# Tuning a minibinder against a bacterial sulfonate-binding protein

Our starting design is a 68-residue, three-helix minibinder, and its target is a putative aliphatic sulfonates-binding protein from bacteria.

Target sequence: MKLKQYLLTSFATLLLGASLAQAAELPTLRVGDQNYYNVRASMEASGVLEGAPYQVEWKHFQSAAPVAEGLQAGALDLGFLGDSGFIFLAAKGAPVKLVGVSRQNPDTIALLVPKDSPVRSIADLKGRKVAYWPGAWSQQLTLRALEKAGLPKDYVEFVKLMPIDAAAALPRGSIDAFPVWEPYISQQIVVSGARPILTARDLMPGLSSIAANAASIEPRRAQIADFLGRLRKARAWVEAHKEQYADLWAQKANLDRAVSRHWIGQAGMSVGPVDAQAATDYQETADFLLQTGALPKPFDTSTVIDTSFNEAFH

Starting binder: MTKKDKKLIKELIENIEEYEFPSFMVYNILNKYIYSDDEEIKELMKKLLKAYKKYKKKEEKLEKKYFD

Predicted structure:
Amino acid sequence: MKLKQYLLTSFATLLLGASLAQAAELPTLRVGDQNYYNVRASMEASGVLEGAPYQVEWKHFQSAAPVAEGLQAGALDLGFLGDSGFIFLAAKGAPVKLVGVSRQNPDTIALLVPKDSPVRSIADLKGRKVAYWPGAWSQQLTLRALEKAGLPKDYVEFVKLMPIDAAAALPRGSIDAFPVWEPYISQQIVVSGARPILTARDLMPGLSSIAANAASIEPRRAQIADFLGRLRKARAWVEAHKEQYADLWAQKANLDRAVSRHWIGQAGMSVGPVDAQAATDYQETADFLLQTGALPKPFDTSTVIDTSFNEAFH
Amino acid sequence: MTKKDKKLIKELIENIEEYEFPSFMVYNILNKYIYSDDEEIKELMKKLLKAYKKYKKKEEKLEKKYFD
Repeated sequence: MKLKQYLLTSFATLLLGASLAQAAELPTLRVGDQNYYNVRASMEASGVLEGAPYQVEWKHFQSAAPVAEGLQAGALDLGFLGDSGFIFLAAKGAPVKLVGVSRQNPDTIALLVPKDSPVRSIADLKGRKVAYWPGAWSQQLTLRALEKAGLPKDYVEFVKLMPIDAAAALPRGSIDAFPVWEPYISQQIVVSGARPILTARDLMPGLSSIAANAASIEPRRAQIADFLGRLRKARAWVEAHKEQYADLWAQKANLDRAVSRHWIGQAGMSVGPVDAQAATDYQETADFLLQTGALPKPFDTSTVIDTSFNEAFH
Repeated sequence: MTKKDKKLIKELIENIEEYEFPSFMVYNILNKYIYSDDEEIKELMKKLLKAYKKYKKKEEKLEKKYFD
């Protein structure tokens, strides 16, 4: 009786300890977020990760290049980067797959000029200084505007500047134009009176990529699918709570409240499957990057699309 | 300049060195204090610009590796 009772007590303790150890060792999903992409911030604000049967290890980056490094090295399971950054990474043979997309308001990719600039259109930028940063939308936006106007690629002087350096340069007149995205647009408009003269609307898709490390897909399929569904719910929550979310961002990122409210008030934040239109948009972007010489050879983007997660967004 | 702003500049330097870049705070501090006459602020701005230069070099190296 006592020995049987000790064995039952020890067995129950081992089972309880195994349960606690198993809970403490929930699978980890490693996610590379970019500052201002509204991934971690939207999921935390909405609480959608409560009860997830995994834990998320977040890494935060300022740009696409360190996300690309994390995906290439297998340090990240998921990474968030723009469509052109993903295309460059995949075209180099990196082990990545596109598993979802984010569609923002195309008016939140814009070419800005200073308040008092005489520039009114792309044609007014002849020989003028236009900022760009590689792996980002800025050069693509300018080149697409030039092409639509029938103007040559060397019509402007491209100046390589990180976005924050370009943000300082524009109001001082050190550059004539700043093609960029949020929150830089809202900062420049609200703080410096900058004027958008064109946007991505009717010029380029401007999608953001939800990229997976290819080797992570099979072992982490359930966690990836669950995360994608929760992210879609987080973005829907933001759309329903824009002012509240903008004020959280103002505090978190030390933005002016007016800047954050202007940004979030205009942002589109939908996430969704890699549908037929997204696949078409990625191929069209790759073909444009080839045409401009930014991509050295043709790239078939269908080879890196994984639609097996498309049902996760419902 | 307040004691709060000096503490913020020190935090920004530390964040940049950890590759955590709060870009608009750096932008705002640069605009506010780049020409300050305060000797402590001058030294903090010197350190901030040095940390930012190292950050830019790291970003350019990664950008060249993946997008060049």

The binder's second helix and the loop before it rest against the target's Gln62, Ile164, Tyr184 and Leu255. Its third helix runs past the target's Asp165, Met162 and Glu69, ending near Phe88 and Pro134.

Every structure and binding effect here is a computer model's prediction, not a measurement. Each candidate is built on the best design so far, called the reference, and compared with it.

## F67V

The binder's Phe67, at the end of helix 3, sits among the target's Ala64, Ala65, Gly85, Phe88, Pro134 and Gly135. Is F67V bad news for binding?

Neither good nor bad, the model predicts, so the reference stays. Valine reaches only Phe88, Pro134 and Gly135, which suggests that the ring's other contacts are dispensable.

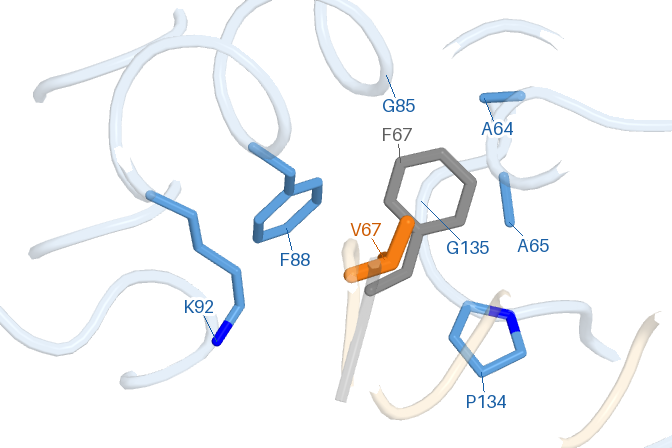
F67V near the target's Phe88, Pro134 and Gly135, with the old side chain gray, the new one orange and target residues blue. Dashes in these pictures mark polar contacts in a single prediction; only those that persist from model to model count as bonds in the text.

## K56L and E63L

Both binder residues form salt bridges from helix 3. Lys56 pairs with the target's Asp165 and touches Met162, while Glu63 pairs with Lys160 and touches Trp133 and Pro134. True or false: two leucines here change binding very little?

False: predicted binding deteriorates. The leucines still touch Met162 and Trp133, but both salt bridges vanish, as does the hydrogen bond from the binder's Tyr52 to Asp165. Nonpolar contact probably cannot replace the charge pairing.

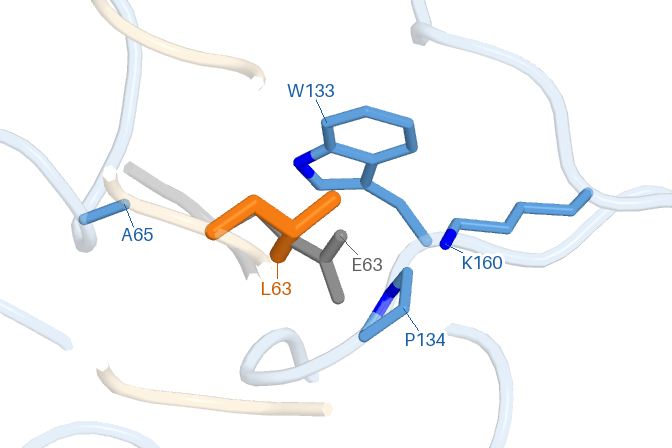
E63L beside the target's Trp133, Pro134 and Lys160.

## E20S, M25S and L62K

The binder's loop residue Glu20 grazes the target's His60 and Gln62. Met25, in helix 2, rests on the target's Asn254, and Leu62, in helix 3, on Pro66 and Glu69. Could these mutations cost the binder some grip?

Yes, the modelled grip loosens a great deal. The pose shifts: Ser20 makes backbone hydrogen bonds to the target's Asn35 and Gln62, but Ser25 only brushes Ala253 and Lys62 keeps just Pro66. The binder's Phe21 also leaves Gln62 and Ile164. Lost packing may be responsible, though no single mutation can be blamed.

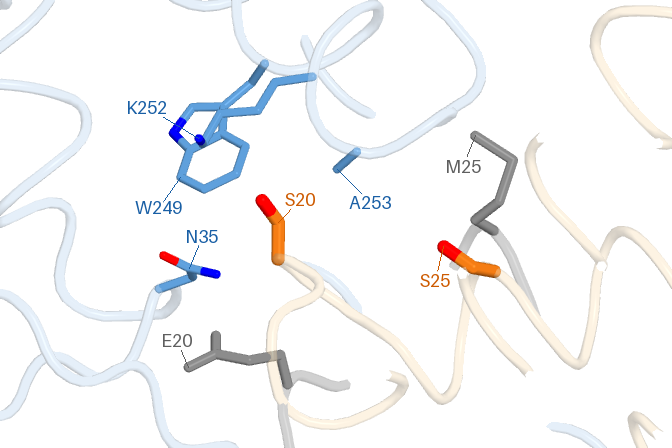
E20S and M25S near the target's Asn35, Trp249 and Ala253, with the old binder laid onto the new pose.

## F21L and L62N

In the binder's loop, Phe21 lies against the target's Gln62 and Ile164, its backbone hydrogen-bonded to the former. The binder's Leu62 covers Pro66 and Glu69. What is the predicted effect on binding?

Decline. The pose shifts, Leu21 settles among the target's Tyr36, Trp249, Ala253, Leu255 and Trp263, and Asn62 finds no lasting partner. Helix 3 also loses its links from Tyr52 to the target's Asp165 and from Glu63 to Lys160, a cost that the new packing apparently cannot cover.

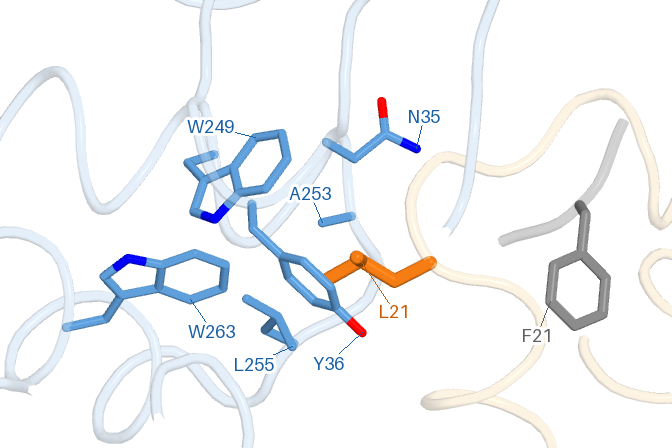
F21L among the target's Tyr36, Trp249 and Leu255, with the old binder laid onto the new pose.

## E59R, E63G and Y66R

Along binder helix 3, Glu59 hydrogen-bonds to the target's Ser63 and touches Met162, Glu63 pairs with Lys160, and Tyr66 lies across Ala68, Glu69, Gln72 and Leu89. Is this trio bad news?

Yes, very bad news in the prediction. The model cannot place the binder reliably, so there are no contacts to interpret. Reversing a charge, removing a ring and putting flexible glycine in a helix could each contribute.

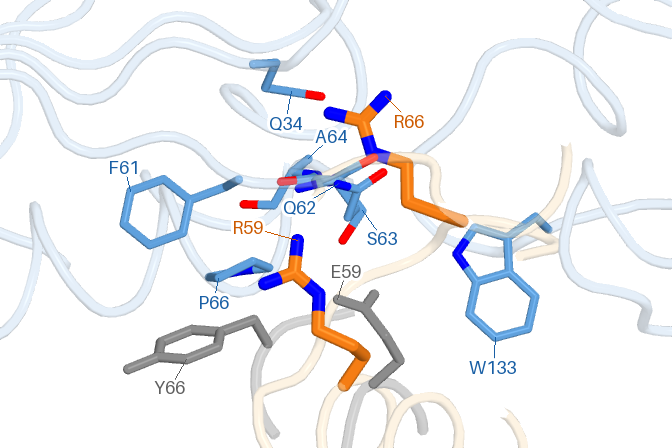
Y66R and E59R near the target's Gln62, Ser63 and Pro66, with the variant laid onto the earlier design's pose.

## F21Y, Y52M and E59Q

The binder's Phe21 contacts the target's Gln62 and Ile164. In helix 3, Tyr52 leans on Ile164 and hydrogen-bonds to Asp165, while Glu59 meets Ser63 and Met162. True or false: these similarly sized replacements make little difference?

False: computed binding weakens. Tyr21 moves to the target's Asn35, Trp249 and Ala253, Met52 makes no stable contact, and Gln59 keeps only the Ser63 bond. Methionine has no hydroxyl to offer Asp165, which may be part of the cost.

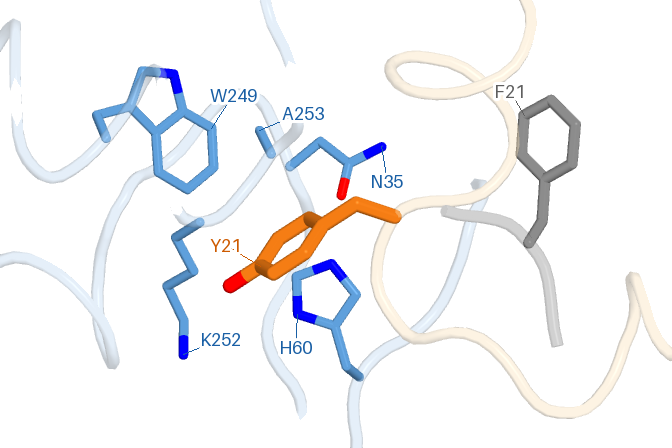
F21Y near the target's Asn35, Trp249 and Ala253, with the old binder laid onto the new pose.

## N15L

Asn15 sits in binder helix 1, with no consistent target contact. Could a leucine here loosen the grip?

No, the predicted grip tightens, and this candidate becomes the reference. Leu15 has no target partner either. Elsewhere, the binder's Asp5 gains a hydrogen bond to the target's Asn254, Met25 meets Tyr36, and Asn28 meets Leu255. Leucine favors helices more than asparagine does, so it may act by steadying the binder's fold.

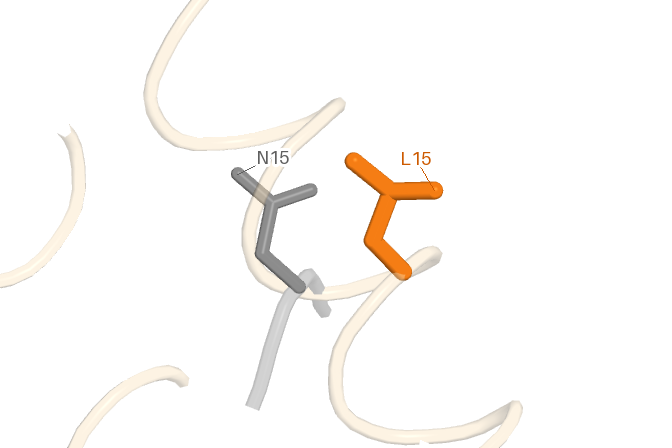
N15L, with no target residue close enough to be drawn.

## D68L

Asp68, the binder's last residue, just brushes the target's Lys92. What verdict describes the effect of D68L?

Decline, according to the model. Leu68 holds on to nothing, the binder's Met25 leaves the target's Tyr36, and Tyr55 loses a hydrogen bond to the target's Gln62 backbone. A negative charge near Lys92 may help, but so faint a contact explains little.

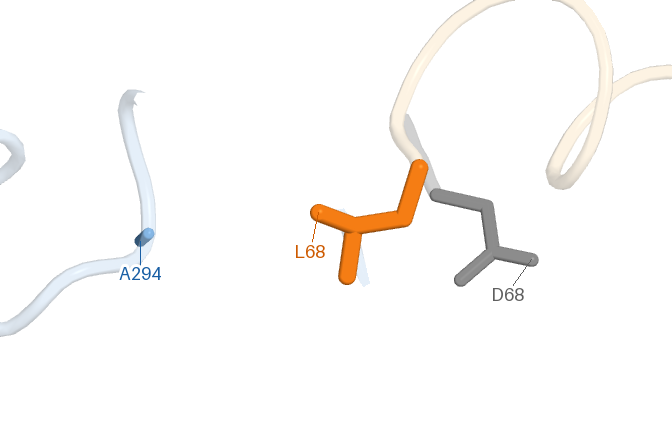
D68L with the target's Ala294.

## L30F, Y55F and E59D

Leu30, in binder helix 2, grazes the target's Ile164. The binder's Tyr55 and Glu59 both hydrogen-bond to the target's Gln62 backbone, and Glu59 also bonds to Ser63 and touches Pro66 and Met162. Are these mutations bad news?

Yes, binding is predicted to suffer. Phe30 now rests on Ile164, but Phe55 only skims Met162, and Asp59 keeps Met162 alone. Removing a hydroxyl and shortening an acid erase those hydrogen bonds, which likely outweighs the added packing.

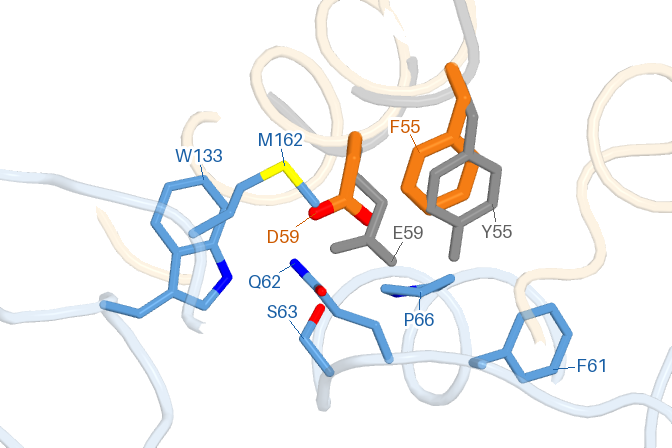
E59D and Y55F near the target's Gln62, Ser63 and Met162.

## F24L and F67W

Phe24, in binder helix 2, now touches the target's Tyr37, Pro183 and Leu255, while Phe67 occupies its pocket by Phe88 and Pro134. True or false: shrinking one and enlarging the other leaves binding much the same?

False: modelled binding deteriorates. Trp67 adds the target's Ala68 and Leu89, plus a hydrogen bond to the Pro134 backbone. Leu24 trades Tyr37 for Trp249 and Ala253, and the binder's Asp5 lets go of Asn254. Either mutation could be responsible, and a busier pocket is evidently no guarantee of a better score.

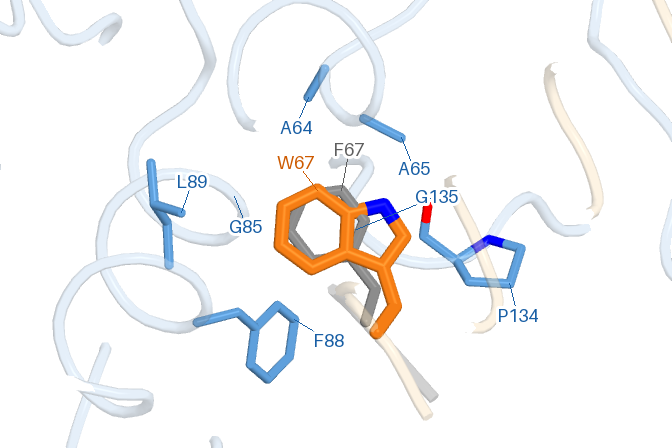
F67W among the target's Phe88, Leu89 and Pro134.

## F21L and F67Y

In this reference, the binder's Phe21 touches the target's Phe61, Gln62 and Ile164 and shares a backbone hydrogen bond with His60. Phe67 still lies by Phe88 and Pro134. Could this pair cost some grip?

No, the computed grip tightens, and both mutations join the reference. Leu21 keeps His60, Gln62 and Ile164, while Tyr67 touches Phe88, Pro134 and Gly135. The binder's Ser23 gains contact with Ile164 and a hydrogen bond to the target's Tyr184, perhaps seating helix 2 better. F21L lost ground earlier, alongside L62N and before N15L, so context seems to matter. Neither mutation can claim sole credit.

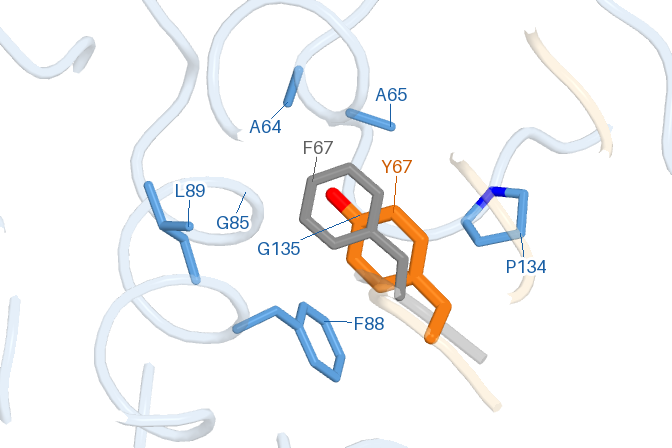
F67Y beside the target's Phe88, Pro134 and Gly135.

## Y19L and Y67P

The binder's loop residue Tyr19 only skims the target's Phe61, and Tyr67 rests on Phe88, Pro134 and Gly135. What happens to predicted binding?

Collapse. No trustworthy pose emerges. Since valine was tolerated at position 67, proline's disruption of the helical backbone is a likelier culprit than its size, though Tyr19 may also have supported the loop.

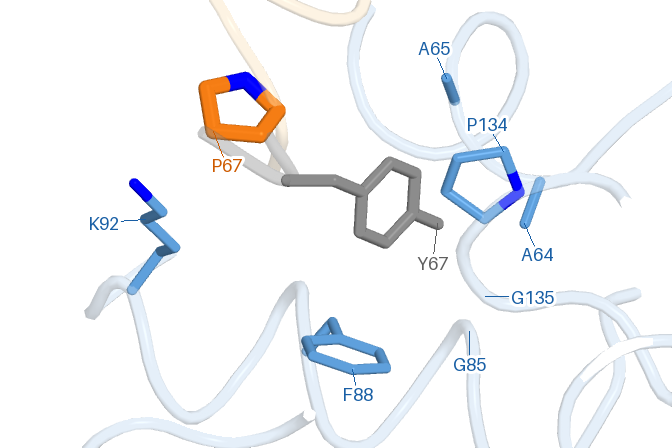
Y67P near the target's Phe88 and Pro134, with the variant laid onto the earlier design's pose.

## F24L, K65I and Y66L

The binder's Phe24 contacts the target's Pro183, Tyr184, Gln187 and Leu255. In helix 3, Lys65 forms a salt bridge with the target's Glu69, while Tyr66 hydrogen-bonds to it and covers Ala65, Ala68, Gln72 and Leu89. Is making all three aliphatic bad news?

Yes, predicted binding falls sharply. Leu24 loses Gln187, Ile65 merely brushes Lys92, and Leu66 no longer reaches Gln72 or Leu89. Glu69 is stripped of both its salt bridge and its hydrogen bond, a plausible penalty on top of the thinner packing.

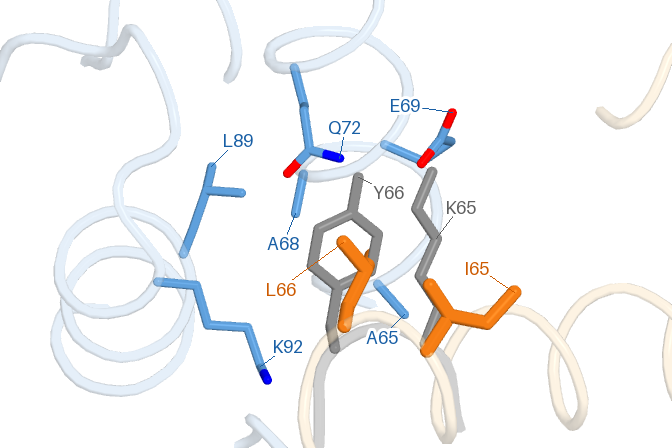
Y66L and K65I near the target's Glu69, Gln72 and Leu89.

## P22K and K56R

Pro22, in the binder's loop, grazes the target's Asn35, and Lys56 touches Met162 and pairs with Asp165. True or false: these mutations hardly affect binding?

False: predicted binding deteriorates severely, and the model finds no dependable placement. Arginine preserves the charge, so suspicion falls on the loss of proline, which may stiffen the turn into helix 2. The bulkier arginine cannot be ruled out, however.

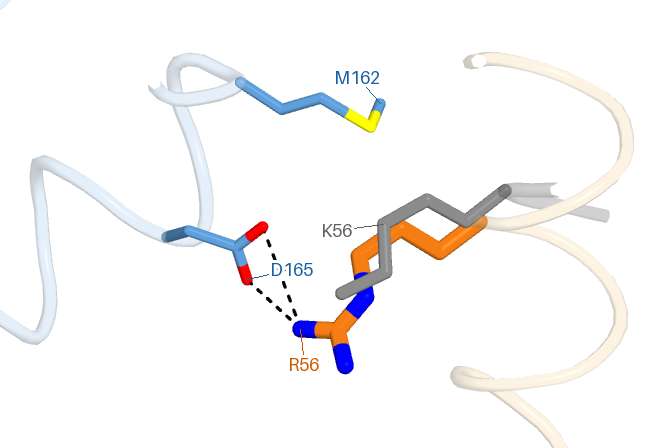
K56R by the target's Met162 and Asp165, shown in close-up.

## E18N, E39P and K58V

The binder's Glu18 is in helix 1, and Glu39 and Lys58 are in helix 3. None has a regular target partner. Could changing them cost the binder some grip?

No, the modelled grip tightens, and all three are carried forward. The new residues also stay off the target, but the binder's Lys4 gains a hydrogen bond to the target's Gln251 backbone, Ser23 adds a backbone bond to Tyr184, and Met25 meets Tyr37. Proline often suits the start of a helix, as at position 39, but the contacts do not reveal which mutation helps.

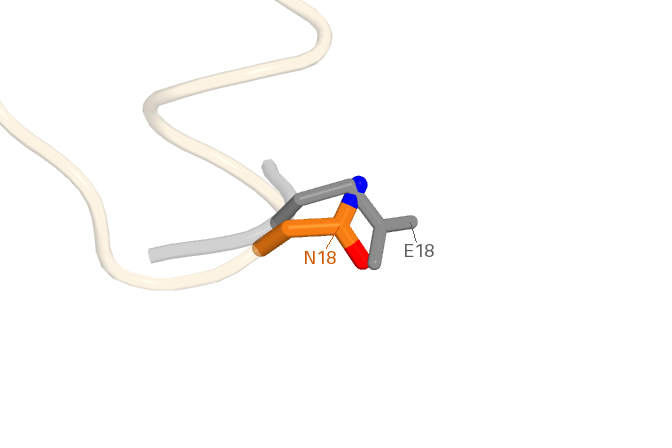
E18N, with no target residue near enough to be drawn.

## The resulting design

The best design carries N15L, E18N, F21L, E39P, K58V and F67Y. It is predicted to bind far better than the start, with a confidently modelled interface.

Final binder: MTKKDKKLIKELIELIENYELPSFMVYNILNKYIYSDDPEIKELMKKLLKAYKKYKKVEEKLEKKYYD

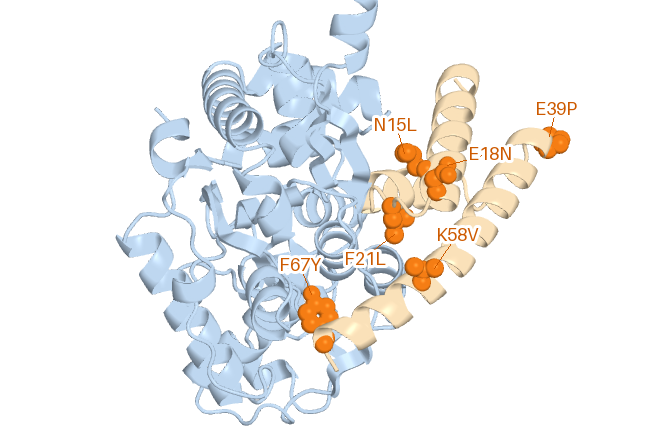
The whole final complex, with the target pale blue, the binder pale orange and side chains that differ from the start as orange spheres.

## What this target wants

The predictions favor a nonpolar core around binder helix 2: Leu21 and Tyr27 against the target's Ile164, and aromatic Phe24 against Pro183, Tyr184 and Leu255. Ser23 supplies hydrogen bonds to Tyr184, and Pro22 appears worth keeping.

Along binder helix 3, they favor matched polar partners. Tyr52 and Lys56 serve the target's Asp165, full-length Glu59 reaches Gln62 and Ser63, Glu63 pairs with Lys160, and Lys65 and Tyr66 engage Glu69. Nonpolar Leu62 covers the target's Pro66. Position 67 is more forgiving, with phenylalanine, valine and tyrosine all able to sit against Phe88, Pro134 and Gly135.

The predictions argue against trading salt bridges for nonpolar side chains, shrinking Phe24 or Tyr66, and placing glycine or proline in the contacting stretch of helix 3, although these lessons come from combined mutations. They also favor exploring positions away from the interface, where four of the six retained mutations lie.